The target is a GntR family transcriptional regulator from Clostridia.

Target sequence: MLLRIEFESDIPIYMQIKNQIIEGIALGMLKEGDELPSIRQLASDFGINLHTVKKAYDILKDEGFLNVHRRKGYVVTKNATADDNFIESLKKEIHPILANAYCRGMTQDEILRICKEILEQFKNKV

Starting nanobody (VHH), numbered sequentially along the chain: DVQLVESGGGLVQPGGSLRLSCAASGFTSSLKIMGWFRQAPGKEREFIGAINVDSGKTFYAVSVKGRFTISRDNSKNTLYLQMNSLRPEDTAVYYCAAERNVIFVPNSPSIYWGQGTLVTVSS

Here is the predicted structure of the unmutated complex.
């Protein structure tokens, strides 16, 4: 996959890294067992602080998207689950997005069609 | 060491098609991802798309999705870019790229690059 950082974005750099890696997994660009670049390599390639990359990788590990292997470093895994806490957080994050779309006159069918279209991109399972 | 050589560039009319090739040689067995970038005059290098060498999974930039297709012939270590429905804005030098990591980072010194092949889309 391609990883980009927008330095002028309001989105923190560690969040940009985290979100793009999750998207890469969802799209099948990264698969279980894939070895990510080391924290040092990635930080050097972008000219950013090591702690920024470490923060992104550690969040991904804690959320079950990465494991740490002694010799391989950070490795993609499929241990992330949708427990009740995650589902509640997802509802809270989506709520303002849907309110905005509703106020702009979007129907339920239009919103669901967009959701289905995006999810269709993730049907590459292996 | 890995070497990449592009071919197949040229002049084509709008709406036309062109197929680019990239021959990979040297120590190619450790490559994890191969892809295409392009650079139009006066612009930054743009990602086009890539293929995961192990899985064969392809992915594309939004600007070319549905028009361009990436494929790879493993027996010949050759990467292809099939370009259809070409537009004047597709005019650029097209570069083959390869990486030993599954992630391309723009401007990373670990990326192997070809010399580029020019594609001109004009009437």
């Amino acid at each position: 996959m391609l990883l980009r950082i927008e330095f002028e974005s309001d989105i923190p750099i560690y969040m940009q890294i985290k979100n793009q890696i999750i998207e890469g997994i969802a799209l099948g660009m990264l698969k279980e067992g894939d070895e990510l670049p080391s924290i040092r390599q990635l930080a050097s390639d972008f000219g950013i602080n090591l702690h920024t990359v470490k923060k992104a990788y550690d969040i991904l590990k804690d959320e079950g998207f990465l494991n740490v292997h002694r010799r391989k470093g950070y490795v993609v895994t499929k241990n992330a689950t949708a427990d009740d806490n995650f589902i509640e957080s997802l509802k809270k994050e989506i709520h303002p997005i849907l309110a905005n779309a509703y106020c702009r006159g979007m129907t339920q069918d239009e919103i669901l069609r967009i959701c289905k279209e995006i999810l269709e991109q993730f049907k590459n399972k292996v | 060491d890995v070497q990449l050589v592009e071919s197949g560039g040229g002049l084509v009319q709008p709406g036309g098609s062109l197929r680019l090739s990239c021959a990979a040689s040297g120590f190619t067995s450790s490559l994890k991802i191969m892809g295409w970038f392009r650079q139009a005059p006066g612009k930054e290098r743009e990602f086009i798309g890539a293929i995961n060498v192990d899985s064969g999974k392809t992915f594309y930039a939004v600007s070319v999705k549905g028009r361009f297709t990436i494929s790879r012939d493993n027996s010949k270590n050759t990467l292809y870019l099939q370009m259809n429905s070409l537009r004047p804005e597709d005019t650029a030098v097209y570069y083959c790229a390869a990486e030993r990591n599954v992630i391309f980072v723009p401007n990373s010194p670990s990326i192997y690059w070809g010399q580029g092949t020019l594609v001109t889309v004009s009437s």

All structures and outcomes described here are a model's predictions, plausible but untested by experiment.

Predicted binding affinity following S108H turns out far lower than that of the starting design. In the binder's CDR3, S108 lies against target D45 and hydrogen-bonds to it. Histidine may be too bulky for that spot, though the variant has no reliable bound structure in which to check.

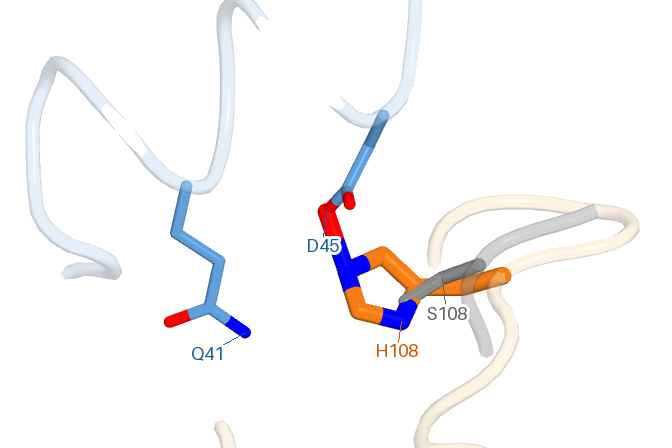
S108H beside target Q41 and D45, with the old side chain in gray, the new one in orange and target residues in blue. Each close-up shows one of several predicted models, with close polar atoms joined by dashes; the discussion ignores those that don't recur across predictions.

Introducing I103H into the starting design sharply lowers its predicted affinity. I103, also in CDR3, rests on target L3 and P37, and with histidine the binder cannot be placed with confidence. A polar ring is presumably a poor partner for these nonpolar side chains.

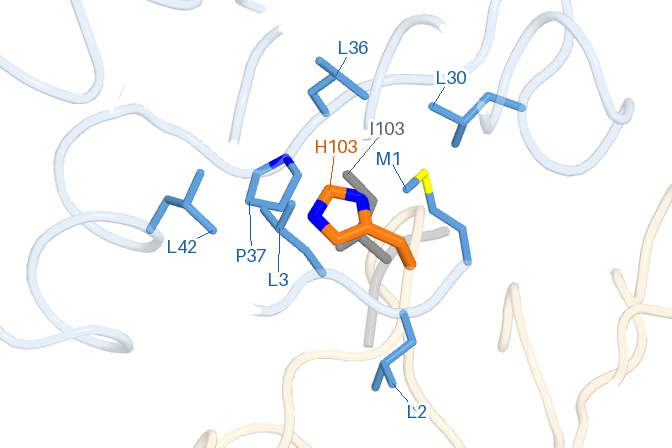
I103H, superposed on the earlier design's pose, among target L3, L30, L36 and P37.

With F59D, the binder likely ranks above the starting design. F59 in CDR2 touches target M1 and M29, whereas the aspartate keeps only M29 and finds no new partner, so the contacts do not explain the gain. This variant becomes the template, the best design so far and the one on which the next substitution is made.

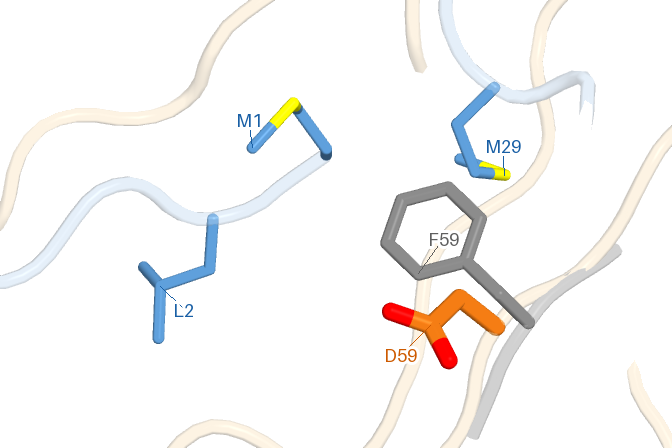
F59D next to target M1, L2 and M29.

Modelled affinity following S55H comes out higher than the template's. The CDR2 serine leans on target K31; histidine keeps that contact and reaches far enough to hydrogen-bond to target D34, a plausible source of the gain. Elsewhere, binder I103 picks up target L30, while hydrogen bonds from binder N52 and V102 to the target backbone, at M29 and M1 respectively, are lost. The template is now S55H/F59D.

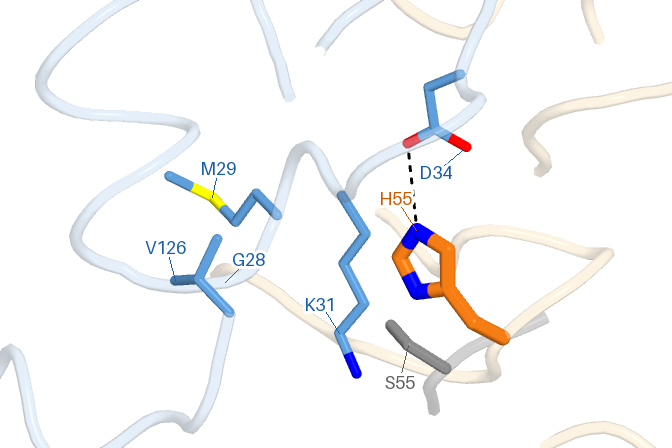
S55H with target M29, K31 and D34.

Introducing H55T lowers the binder's expected affinity. Threonine still touches target K31 but, like the original serine, makes no bond to D34. A new salt bridge between binder D54 and target K31 does not make up the difference, which supports the idea that histidine's reach to D34 matters. H55 stays.

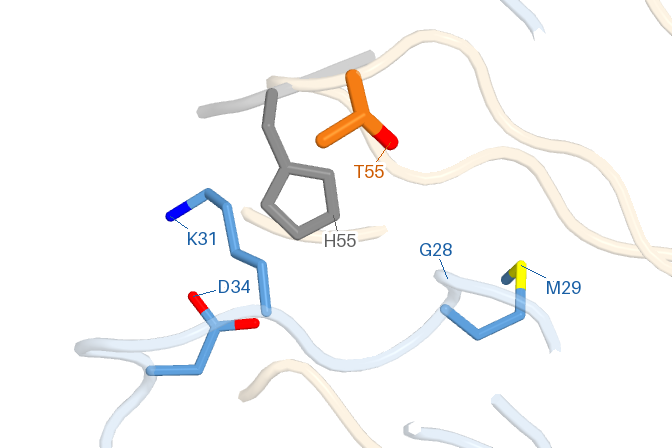
H55T near target K31 and D34.

With V102W, the binder likely falls far below the template. V102 in CDR3 sits against target L30 and D34. Tryptophan keeps both, adds E35 and restores the backbone hydrogen bond to target M1, while binder S108 eases away from target D45. Little in these contacts accounts for so large a drop; perhaps the loop can accommodate an indole only with strain.

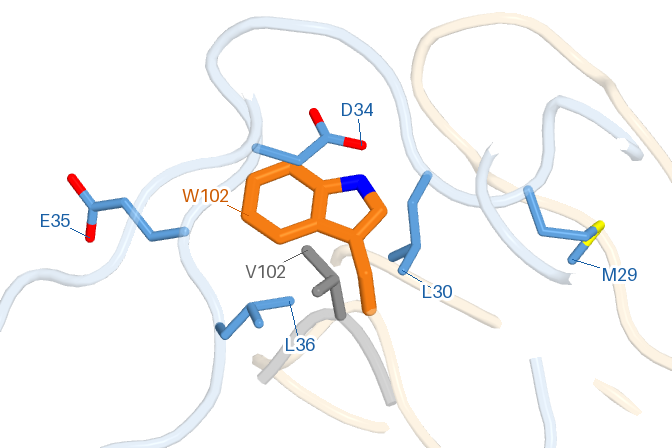
V102W against target L30, D34 and E35.

Computed affinity following F104Y turns out lower. In CDR3, F104 pairs its backbone with target M1 and L3 and rests on L2. Tyrosine preserves all of this and adds packing against M1, but binder F37 loses its contact with target L2, and binder S108 its packing against target D45. The extra hydroxyl may disturb the fit around the target's nonpolar N-terminal side chains.

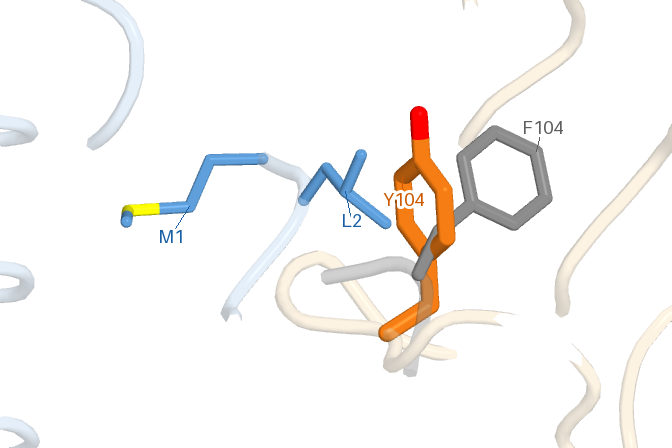
F104Y alongside target M1 and L2.

Putting D59Y into the binder reduces its predicted affinity. In the current template D59 touches both M1 and M29 of the target, while tyrosine touches only M29, and binder I103 slips off target L30. Since phenylalanine also fares worse than aspartate, the position seems to prefer a small or acidic side chain to an aromatic one.

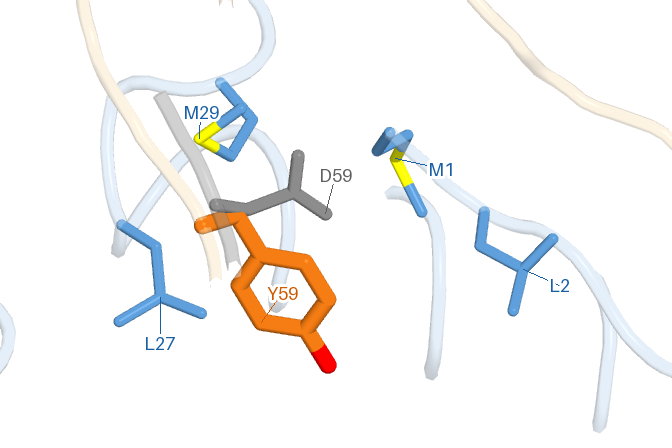
D59Y with target M1, L2, L27 and M29.

With I103Q, the binder likely ranks far below the template. The isoleucine is nestled against target L3 and L30, and the glutamine variant yields no trustworthy bound arrangement. Taken with histidine, this suggests that the patch tolerates polar side chains poorly, whether rigid or flexible, as burying them costs their hydrogen bonds to water.

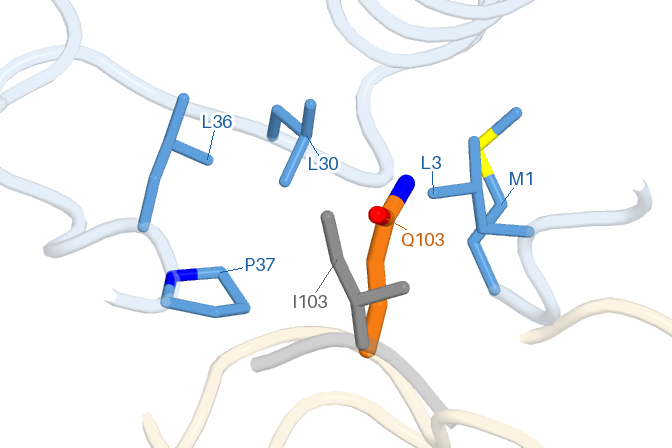
I103Q amid target L3, L30, L36 and P37.

Predicted affinity following S108H, this time on the S55H/F59D template, is far lower. Where serine engages only target D45, histidine touches and hydrogen-bonds to both Q41 and D45. However, binder F37 loses target L2 and binder I103 loses target L30. The larger residue may win its polar contacts at the expense of nonpolar packing elsewhere.

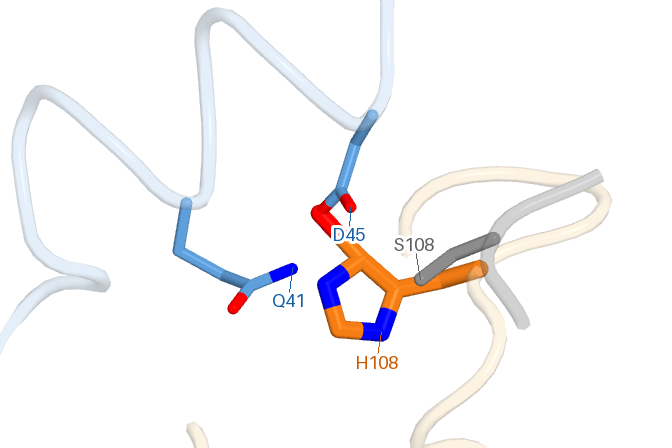
S108H facing target Q41 and D45.

Introducing D59W lowers the binder's modelled affinity. Tryptophan touches the same target residues as aspartate, M1 and M29, and as with tyrosine, binder I103 parts from target L30. Methionines usually welcome aromatic neighbours, yet phenylalanine, tyrosine and tryptophan all trail aspartate here, which again points to size or charge.

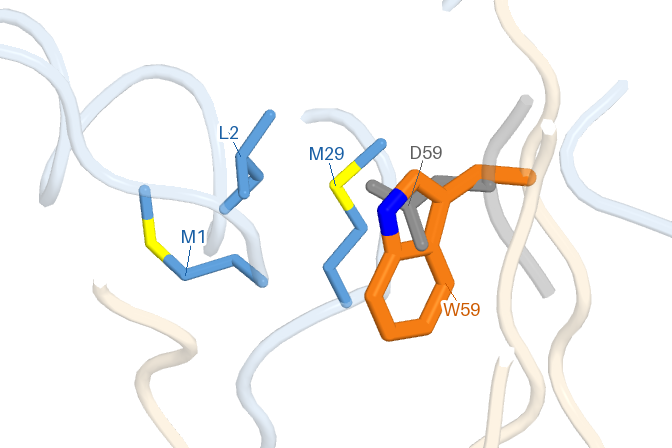
D59W beside target M1, L2 and M29.

With K57S, the binder likely ranks alongside the template. The long CDR2 lysine lies over target G28 and M29, and serine replaces that packing with a hydrogen bond to the G28 backbone. The exchange appears roughly even, and the template keeps K57.

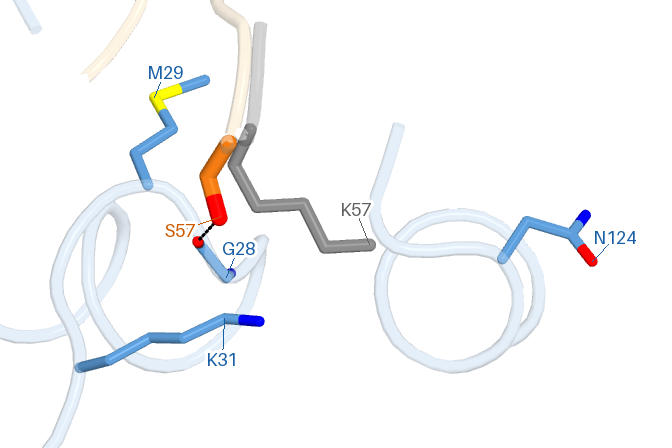
K57S near target G28, M29, K31 and N124.

Expected affinity following V105K turns out lower. V105 in CDR3 meets D45 and F46 on a target helix. Lysine holds on to both, adds L42 and forms a salt bridge with D45, but binder F37 and I103 lose target L2 and L30, respectively. The salt bridge may not repay those losses and the cost of drawing a charge out of water.

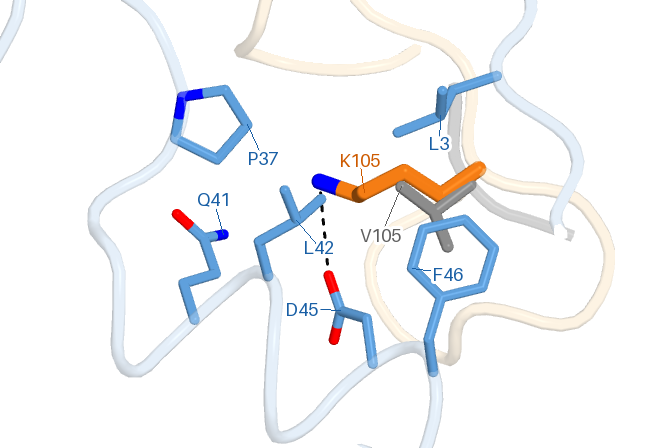
V105K against target L42, D45 and F46.

Introducing V105L leaves predicted affinity about the same. Leucine gives up target F46, keeps D45 and spreads onto L3, P37, Q41 and L42. The loop also changes its hold on D45, with backbone hydrogen bonds involving binder N107 and S108 replacing the bond from the S108 side chain. The site seems to accept either aliphatic residue, and V105 is retained.

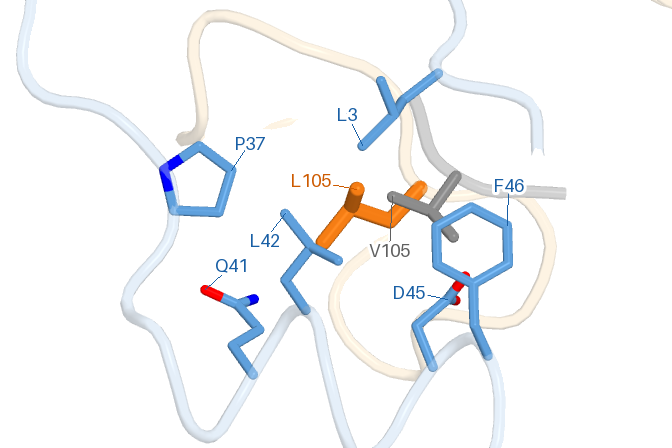
V105L among target L3, P37, Q41, L42, D45 and F46.

With I33V, the binder likely ranks below the template. This CDR1 residue only grazes target M1, whether as isoleucine or valine, so the contacts leave the loss unexplained. The substitution is not kept.

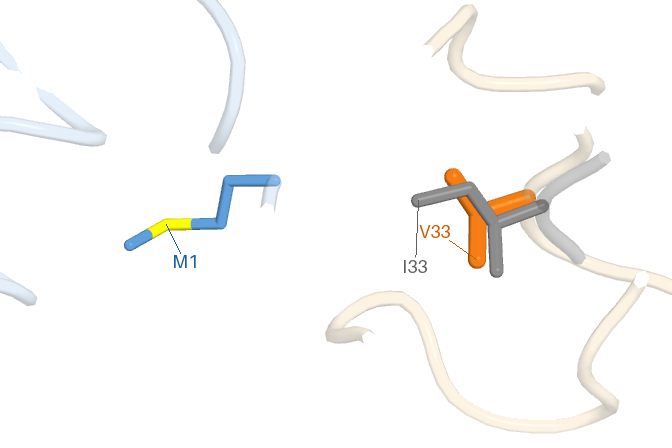
I33V close to target M1.

Computed affinity following I103F/S108A comes out higher than the template's. Isoleucine at 103 touches target L3 and L30, whereas phenylalanine also reaches M1, I21, L36 and P37, a broad nonpolar surface well suited to its ring. Alanine at 108 stays against target D45 without the serine's hydrogen bond, and binder S110 now supplies one. Binder V102 regains its backbone bond to target M1 but loses D34, binder F37 loses target L2, and binder E99 comes close to the like charge of D45. Fuller packing at 103 is an attractive explanation, but neither substitution is tried alone, so the gain belongs to the pair and both are kept.

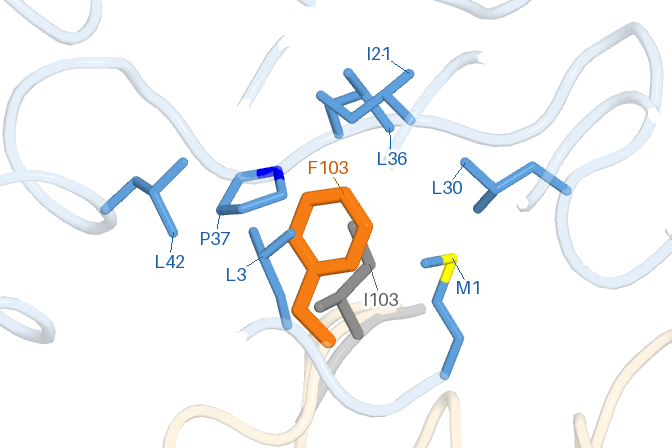
I103F surrounded by target M1, L3, I21, L30, L36 and P37.

The best design overall is S55H/F59D/I103F/S108A, which has a confidently modelled interface and is predicted to bind far better than the starting nanobody.

Final sequence: DVQLVESGGGLVQPGGSLRLSCAASGFTSSLKIMGWFRQAPGKEREFIGAINVDHGKTDYAVSVKGRFTISRDNSKNTLYLQMNSLRPEDTAVYYCAAERNVFFVPNAPSIYWGQGTLVTVSS

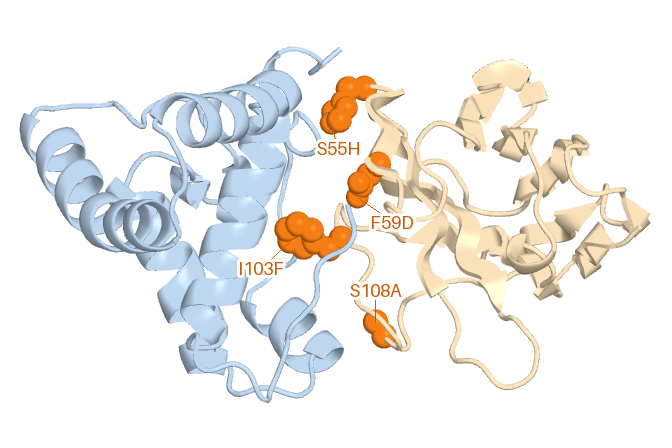
The whole final complex, with the target in pale blue, the binder in pale orange and the side chains of S55H/F59D/I103F/S108A as orange spheres.

The predictions favor a binder whose CDR3 pairs with the target's N-terminus, through the backbones of V102 and F104, and covers the nonpolar surface beside it. Binder position 103 needs a hydrophobic side chain, isoleucine or, in the best design, phenylalanine together with A108; histidine and glutamine are very costly. Valine is strongly preferred to tryptophan at 102, and phenylalanine is preferred to tyrosine at 104, where it shares target L2 with binder F47 and P106. Facing the target helix that carries D45, position 105 suits valine or leucine rather than lysine, and 108 suits a small residue, serine or alanine, rather than histidine.

In CDR2, the predictions favor histidine at 55, within reach of target D34, and aspartate over an aromatic residue at 59, while 57 accepts lysine or serine. In CDR1, I33 is better left alone than shortened to valine. Extra contacts are not in themselves a reason to adopt a larger side chain: tryptophan at 102, lysine at 105 and histidine at 108 each touch more of the target, and each lowers predicted affinity.